The target was a glyoxalase-like domain-containing protein from Actinomycetota. Its binding site combined a helical stretch and neighbouring loops with strands bearing aromatic side chains. The binder was an 87-residue minibinder.

Target sequence: MATRLQITFDCWNVHMQCAWWAERLGYDVEDHHEVVQQLLDDGILTPELITTVNGRLAFAEAAAARDPAREGPRLYFQAVPEAKTAKNRLHLDVSRGEVPLDDVVADYVAAGAAFVENGEQPGHRWAVMTDPEGNEFCIQ

Starting binder sequence: QDREREERDAEIRKIIQKIIFILLRYTDDADWIRIVARRLVKKAKKGAKKGKSIDEIVDALIEELYKIFGKDDPDLAEALKRVLRQR

Predicted structure:
Amino acid sequence: MATRLQITFDCWNVHMQCAWWAERLGYDVEDHHEVVQQLLDDGILTPELITTVNGRLAFAEAAAARDPAREGPRLYFQAVPEAKTAKNRLHLDVSRGEVPLDDVVADYVAAGAAFVENGEQPGHRWAVMTDPEGNEFCIQ
Amino acid sequence: QDREREERDAEIRKIIQKIIFILLRYTDDADWIRIVARRLVKKAKKGAKKGKSIDEIVDALIEELYKIFGKDDPDLAEALKRVLRQR
């Protein structure tokens, strides 16, 4: 059995990034309302460690999303103070399935991604994109 | 006296926060995290009510973590112990 992986994003806005990637990949955003509420009631969390997302309590600096089928890796999002200053040297490849590449690219741009460039080889096309915080990924 | 109690309680709060964020990164099971958190908070409040030192409360939290994880995930229990001992 292979080692499980988790993908972690360093973020300025963990909840916006988490919701964006979850929608794009068909993942579920993890609901932390009850654990946050309990920790608040117990005096463990202070107000600056808490926020609300769609009317539910959440951690201010962390979010996560999971594949409802439990086949893909969990996505974890954590706040960092640093801005991105250089191209990432690791990126995700996102499968388009049977949908034409240009249609998927248009859907991603409408959702807040940016198109960078196409790549191609005989019989294979892909699009280089960035997510809303500028992380590079490919649609293929 | 009140200041010393407040400083102890704040330190214990930070310790429990640290454990919770490690667990949050470790697992997607929020109900399980909530159950663990409740046990740790209960143990810490009991020690604080009895006037135990920070070190005594930390020892009690480590014992509780071994009860929860020691059989099924001893590596996580040991990692959490190391984090708690570095405070």
């Amino acid at each position: 059995m292979a080692t499980r992986l988790q993908i972690t994003f360093d973020c300025w806005n963990v909840h916006m990034q988490c919701a964006w990637w979850a929608e794009r990949l068909g993942y579920d955003v993890e609901d932390h309302h009850e654990v946050v509420q309990q920790l608040l009631d117990d005096g463990i969390l202070t107000p600056e460690l808490i926020t609300t997302v769609n009317g539910r309590l959440a951690f201010a600096e962390a979010a996560a999303a999971r594949d409802p089928a439990r086949e893909g890796p969990r996505l974890y999002f954590q706040a960092v103070p640093e801005a991105k200053t250089a191209k990432n040297r690791l990126h995700l490849d996102v499968s388009r399935g049977e949908v034409p590449l240009d249609d998927v690219v248009a859907d991603y741009v409408a959702a807040g991604a940016a198109f960078v460039e196409n790549g191609e080889q005989p019989g294979h096309r892909w699009a280089v994109m960035t997510d809303p915080e500028g992380n590079e990924f490919c649609i293929q | 006296q009140d200041r010393e109690r407040e400083e102890r309680d704040a330190e214990i709060r930070k310790i429990i926060q640290k454990i919770i964020f490690i667990l949050l990164r470790y697992t997607d099971d929020a109900d399980w995290i909530r159950i663990v958190a409740r046990r740790l908070v209960k143990k810490a409040k009991k020690g604080a009510k009895k006037g135990k030192s920070i070190d005594e409360i930390v020892d009690a939290l480590i014992e509780e973590l071994y009860k929860i994880f020691g059989k099924d995930d001893p590596d996580l229990a040991e990692a959490l112990k190391r984090v708690l001992r570095q405070r």

All structures were computed, and each substitution's effect was inferred from the predicted interface rather than measured. Each trial was compared with the parent, the best design at that point.

Trial 1, K45A in binder helix 2, was predicted to be equivalent to the parent. The lysine had only grazed target D42, and alanine made no stable contact. Binder R38 also lost its hydrogen bond to target Q38, suggesting that neither interaction mattered much.

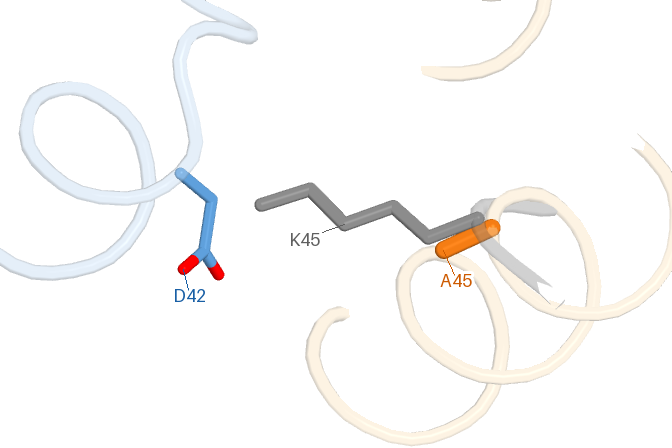
K45A near target D42, with the old side chain gray, the new one orange and target residues blue. Dashes in these pictures mark polar contacts in a single prediction; the text goes by what most predictions agree on, which may be fewer bonds.

In trial 2, predicted binding under A37T was preserved. This helix 2 position stayed marginal, brushing target V35 and L39 instead of Q38 and L39. Elsewhere, binder F21 gained packing against target A62, while binder Q17 stopped packing against target I44.

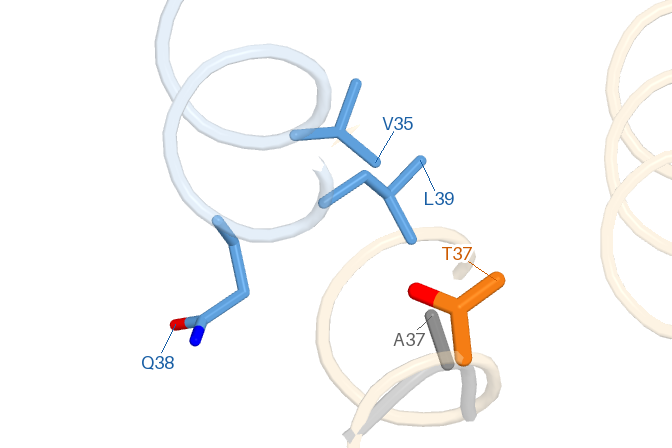
A37T with target V35, Q38 and L39.

In trial 3, the L24F variant's predicted affinity sank below the parent's. Leucine, in helix 1, had nestled against target H32, F59 and Y76. Phenylalanine traded Y76 for V35 and kept the backbone hydrogen bond to target R74. The larger, rigid ring probably fitted this aromatic pocket less well.

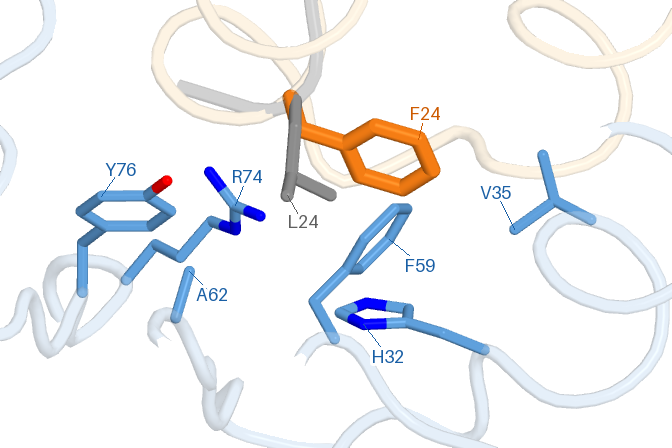
L24F among target H32, V35, F59 and Y76.

Trial 4, R25D+R34Q, was predicted to bind far more weakly than the parent. Binder R25, in helix 1, had lain against target Y76 and hydrogen-bonded to Q78, with its backbone bonded to target Q6 and R74. Aspartate instead formed salt bridges with target R4 and R66 in a shifted pose. In helix 2, Q34 engaged target Q38 and D42, where arginine had covered E34, V35 and Q38. Binder F21 gained packing, but R13, I16 and Q17 lost contacts with target I44. The new negative charge may have pulled the binder out of register, although this trial could not separate the substitutions.

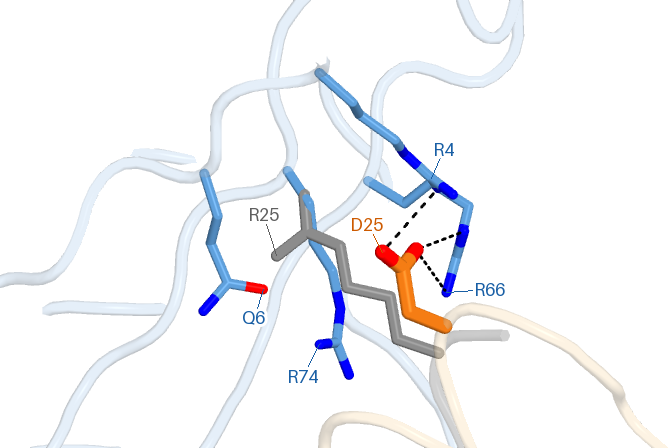
R25D with target R4, Q6, R66 and R74, the old binder laid onto the new pose.

In trial 5, predicted binding under L24N+R25L was severely impaired. The parent's residues had both rested on target Y76, but the variant could not be placed reliably, so its contacts were unknown. Putting a polar amide in the aromatic pocket was one plausible cause.

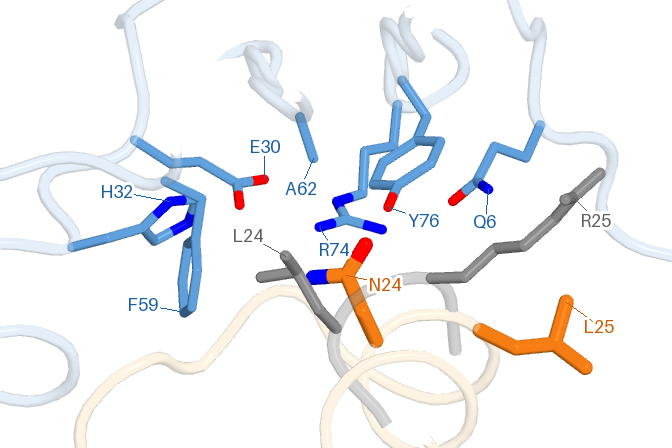
L24N+R25L laid onto the parent's pose, with target Q6, H32, F59, R74 and Y76.

In trial 6, the R34Q variant's predicted affinity stayed level with the parent's. Glutamine kept arginine's packing against target E34, V35 and Q38, adding hydrogen bonds to Q38 and the E34 backbone. This pointed to R25D, alone or in combination, as the liability in trial 4.

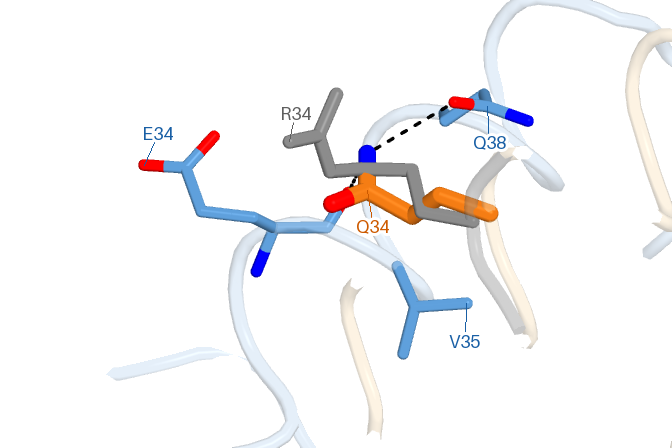
R34Q against target E34, V35 and Q38.

Trial 7, D28G+A37S, was computed to be equivalent to the parent. Glycine in the binder's loop gave up a salt bridge with target R70 and packing against R66 and R74, but also removed a negative charge near target E30. Binder S37 gained a hydrogen bond to target Q38. These effects may have cancelled, or each may have been small.

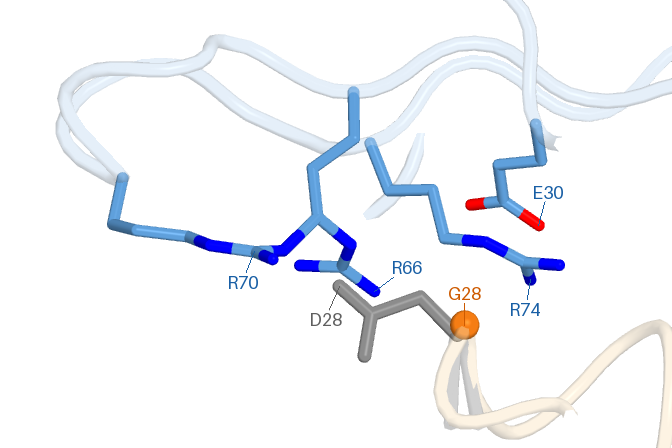
D28G with target E30, R66, R70 and R74.

In trial 8, modelled binding under R25W was preserved. Tryptophan retained the packing against target Y76 and the bonds from its backbone to target Q6 and R74. The hydrogen bond to target Q78 disappeared, so neither that bond nor the positive charge seemed essential.

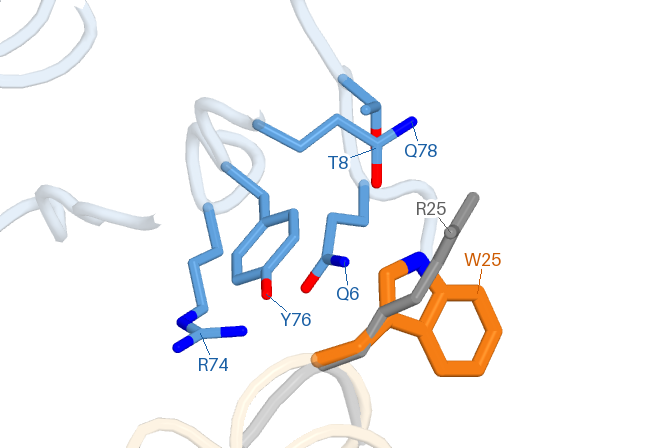
R25W with target Q6, R74, Y76 and Q78.

In trial 9, the L24K variant's expected affinity fell below the parent's. Lysine still lay against target F59 but no longer packed against H32 or Y76. It gained a salt bridge with target E61 and a hydrogen bond to Y76, which apparently did not repay the cost of bringing a charge into a largely nonpolar pocket.

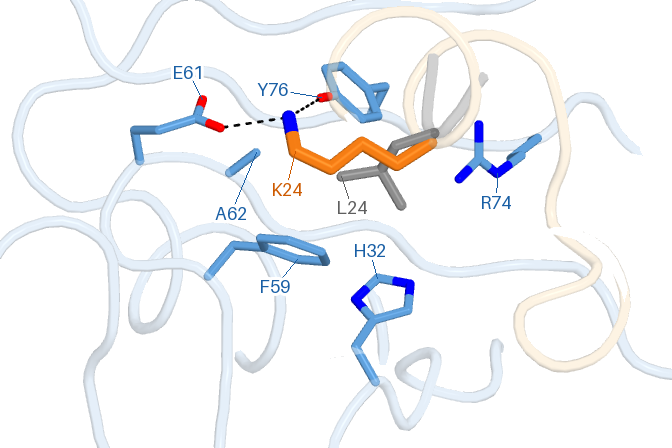
L24K with target H32, F59, E61 and Y76.

Trial 10, I16V+L24Q, was predicted to bind far more weakly than the parent. Valine in helix 1 maintained the contact with target I44. Glutamine kept leucine's partners and added a hydrogen bond to target Y76, but packing was lost between binder F21 and target F59, and between binder R34 and target Q38. Burial of a polar amide seemed the likelier cause, though I16V was not tested alone.

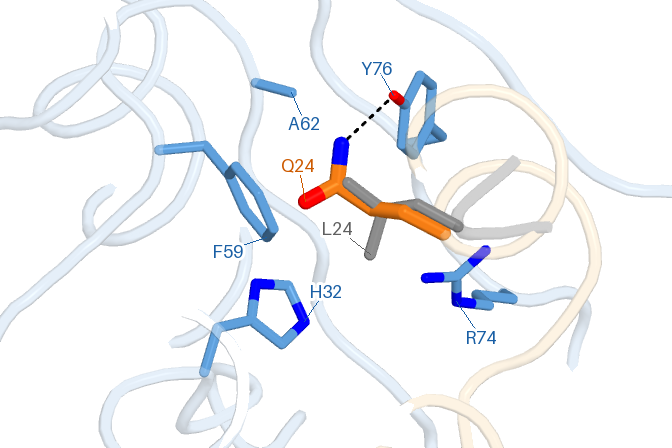
L24Q among target H32, F59, R74 and Y76.

In trial 11, predicted binding under R25H was preserved. Histidine exchanged the hydrogen bond to target Q78 for one to T8. Like tryptophan, it kept the backbone bonds and covered target Y76, which appeared to be enough at this position.

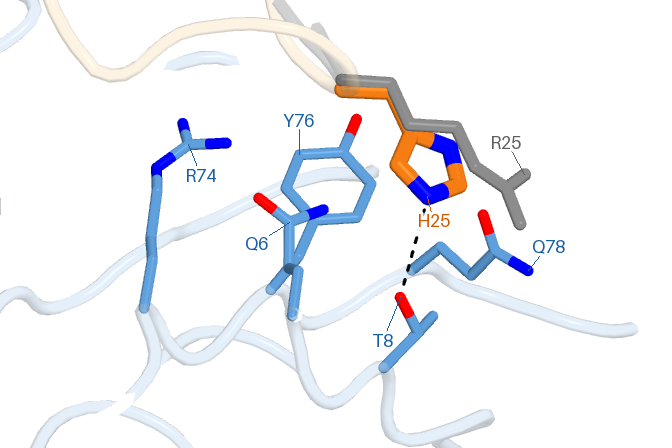
R25H with target Q6, T8, Y76 and Q78.

In trial 12, the T27I variant's predicted affinity rose above the parent's, and it became the new parent. Both threonine and isoleucine bonded to target R74 through the backbone of the binder's loop. Farther away, binder Q17 gained packing against target L49. The local contacts did not explain the gain; the more hydrophobic side chain may have subtly altered how the binder sat.

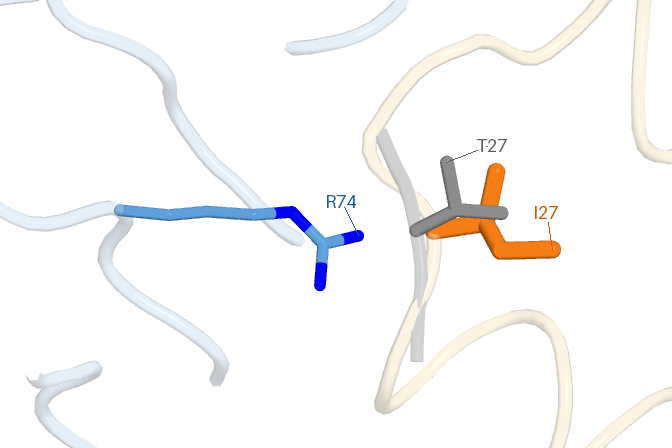
T27I beside target R74.

Trial 13, L24F on the T27I background, was predicted to bind more weakly than the parent. The ring again contacted target V35 in place of Y76, and binder I20 lost its packing against target F59. The repeat supported the idea that phenylalanine was too bulky here.

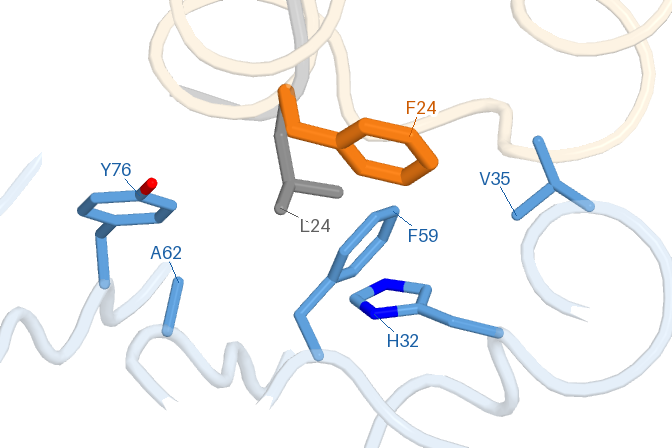
L24F with target H32, V35, F59, A62 and Y76.

In trial 14, computed binding under R25K+Y26N was improved, and both substitutions joined T27I in the parent. Lysine reproduced arginine's contacts with target Q6, R74, Y76 and Q78. At the end of helix 1, asparagine only skimmed target R74, as tyrosine had. The contacts offered no explanation, and neither substitution could be credited alone.

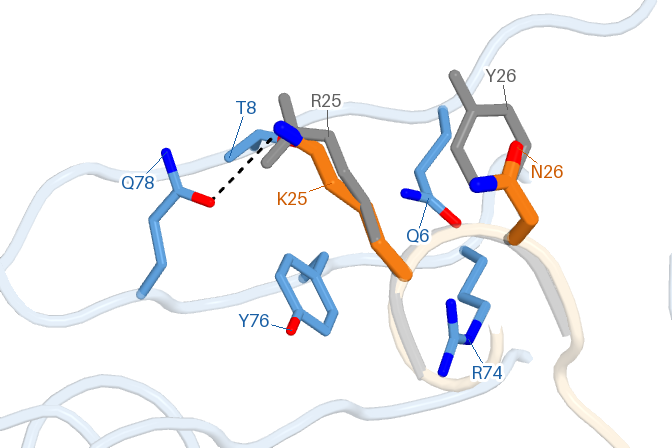
R25K+Y26N with target Q6, R74, Y76 and Q78.

In trial 15, the R13K+L24V variant's predicted affinity stayed level with the parent's, and neither substitution was kept. Binder K13, in helix 1, still rested on target I44 and added a hydrogen bond to the backbone of target G43. Valine kept target F59 but lost H32 and Y76. A smaller aliphatic residue thus seemed tolerable, although K13 may have offset a loss.

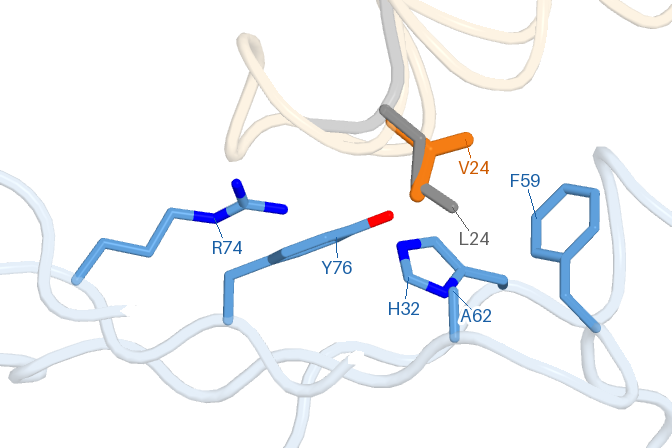
L24V with target H32, F59, R74 and Y76.

Trial 16, K50A, was predicted to be equivalent to the parent and was not carried forward. Neither lysine nor alanine at this helix 2 position made lasting contact with the target, consistent with a site outside the interface.

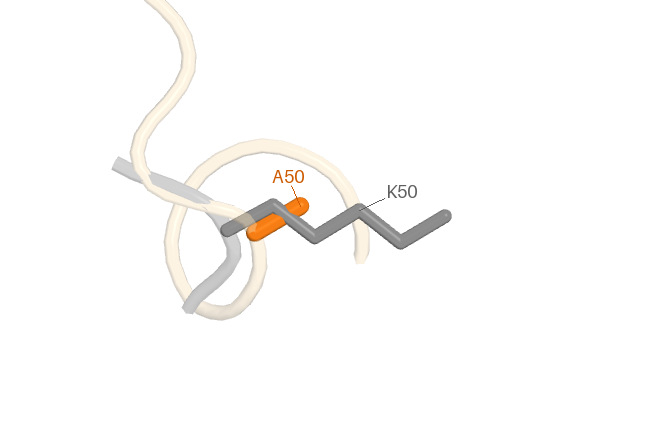
K50A, with no target residue close enough to draw.

The best design overall was T27I+R25K+Y26N, with a confidently modelled interface and stronger predicted binding than the starting binder.

Final binder sequence: QDREREERDAEIRKIIQKIIFILLKNIDDADWIRIVARRLVKKAKKGAKKGKSIDEIVDALIEELYKIFGKDDPDLAEALKRVLRQR

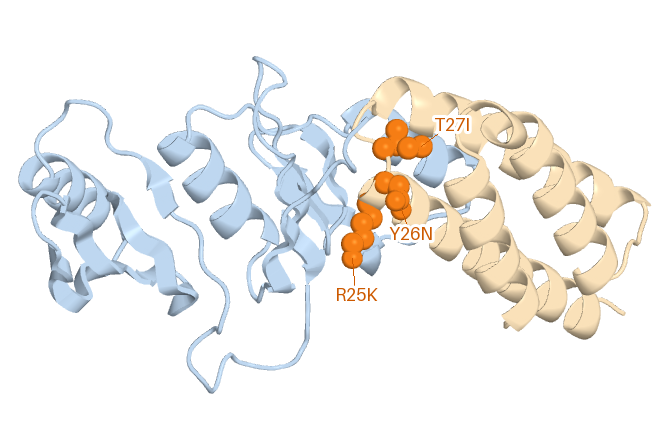
The final complex, with the target pale blue, the binder pale orange and side chains that differ from the start as orange spheres.

The predictions favored a binder whose first helix laid a mostly hydrophobic face across the site: binder R13, I16 and Q17 around target I44, binder I20 and F21 against target F59, and binder L24 among target H32, F59 and Y76. Position 24 was best served by a modest aliphatic side chain, leucine or possibly valine. Position 25 accepted lysine, arginine, histidine or tryptophan, each covering target Y76 while its backbone bonded to target Q6 and R74. Isoleucine was favored at 27, as was lysine at 25 paired with asparagine at 26. Binder helix 2 met the target's helix through R34, R38 and V41, and tolerated the substitutions tried at 34, 37, 45 and 50.

The predictions disfavored phenylalanine or lysine at binder position 24 and, on evidence from paired substitutions only, polar amides at 24 and aspartate at 25. Extra hydrogen bonds or salt bridges did not by themselves improve predicted binding, and preserving the nonpolar fit and the backbone bonds to target R74 appeared to matter more.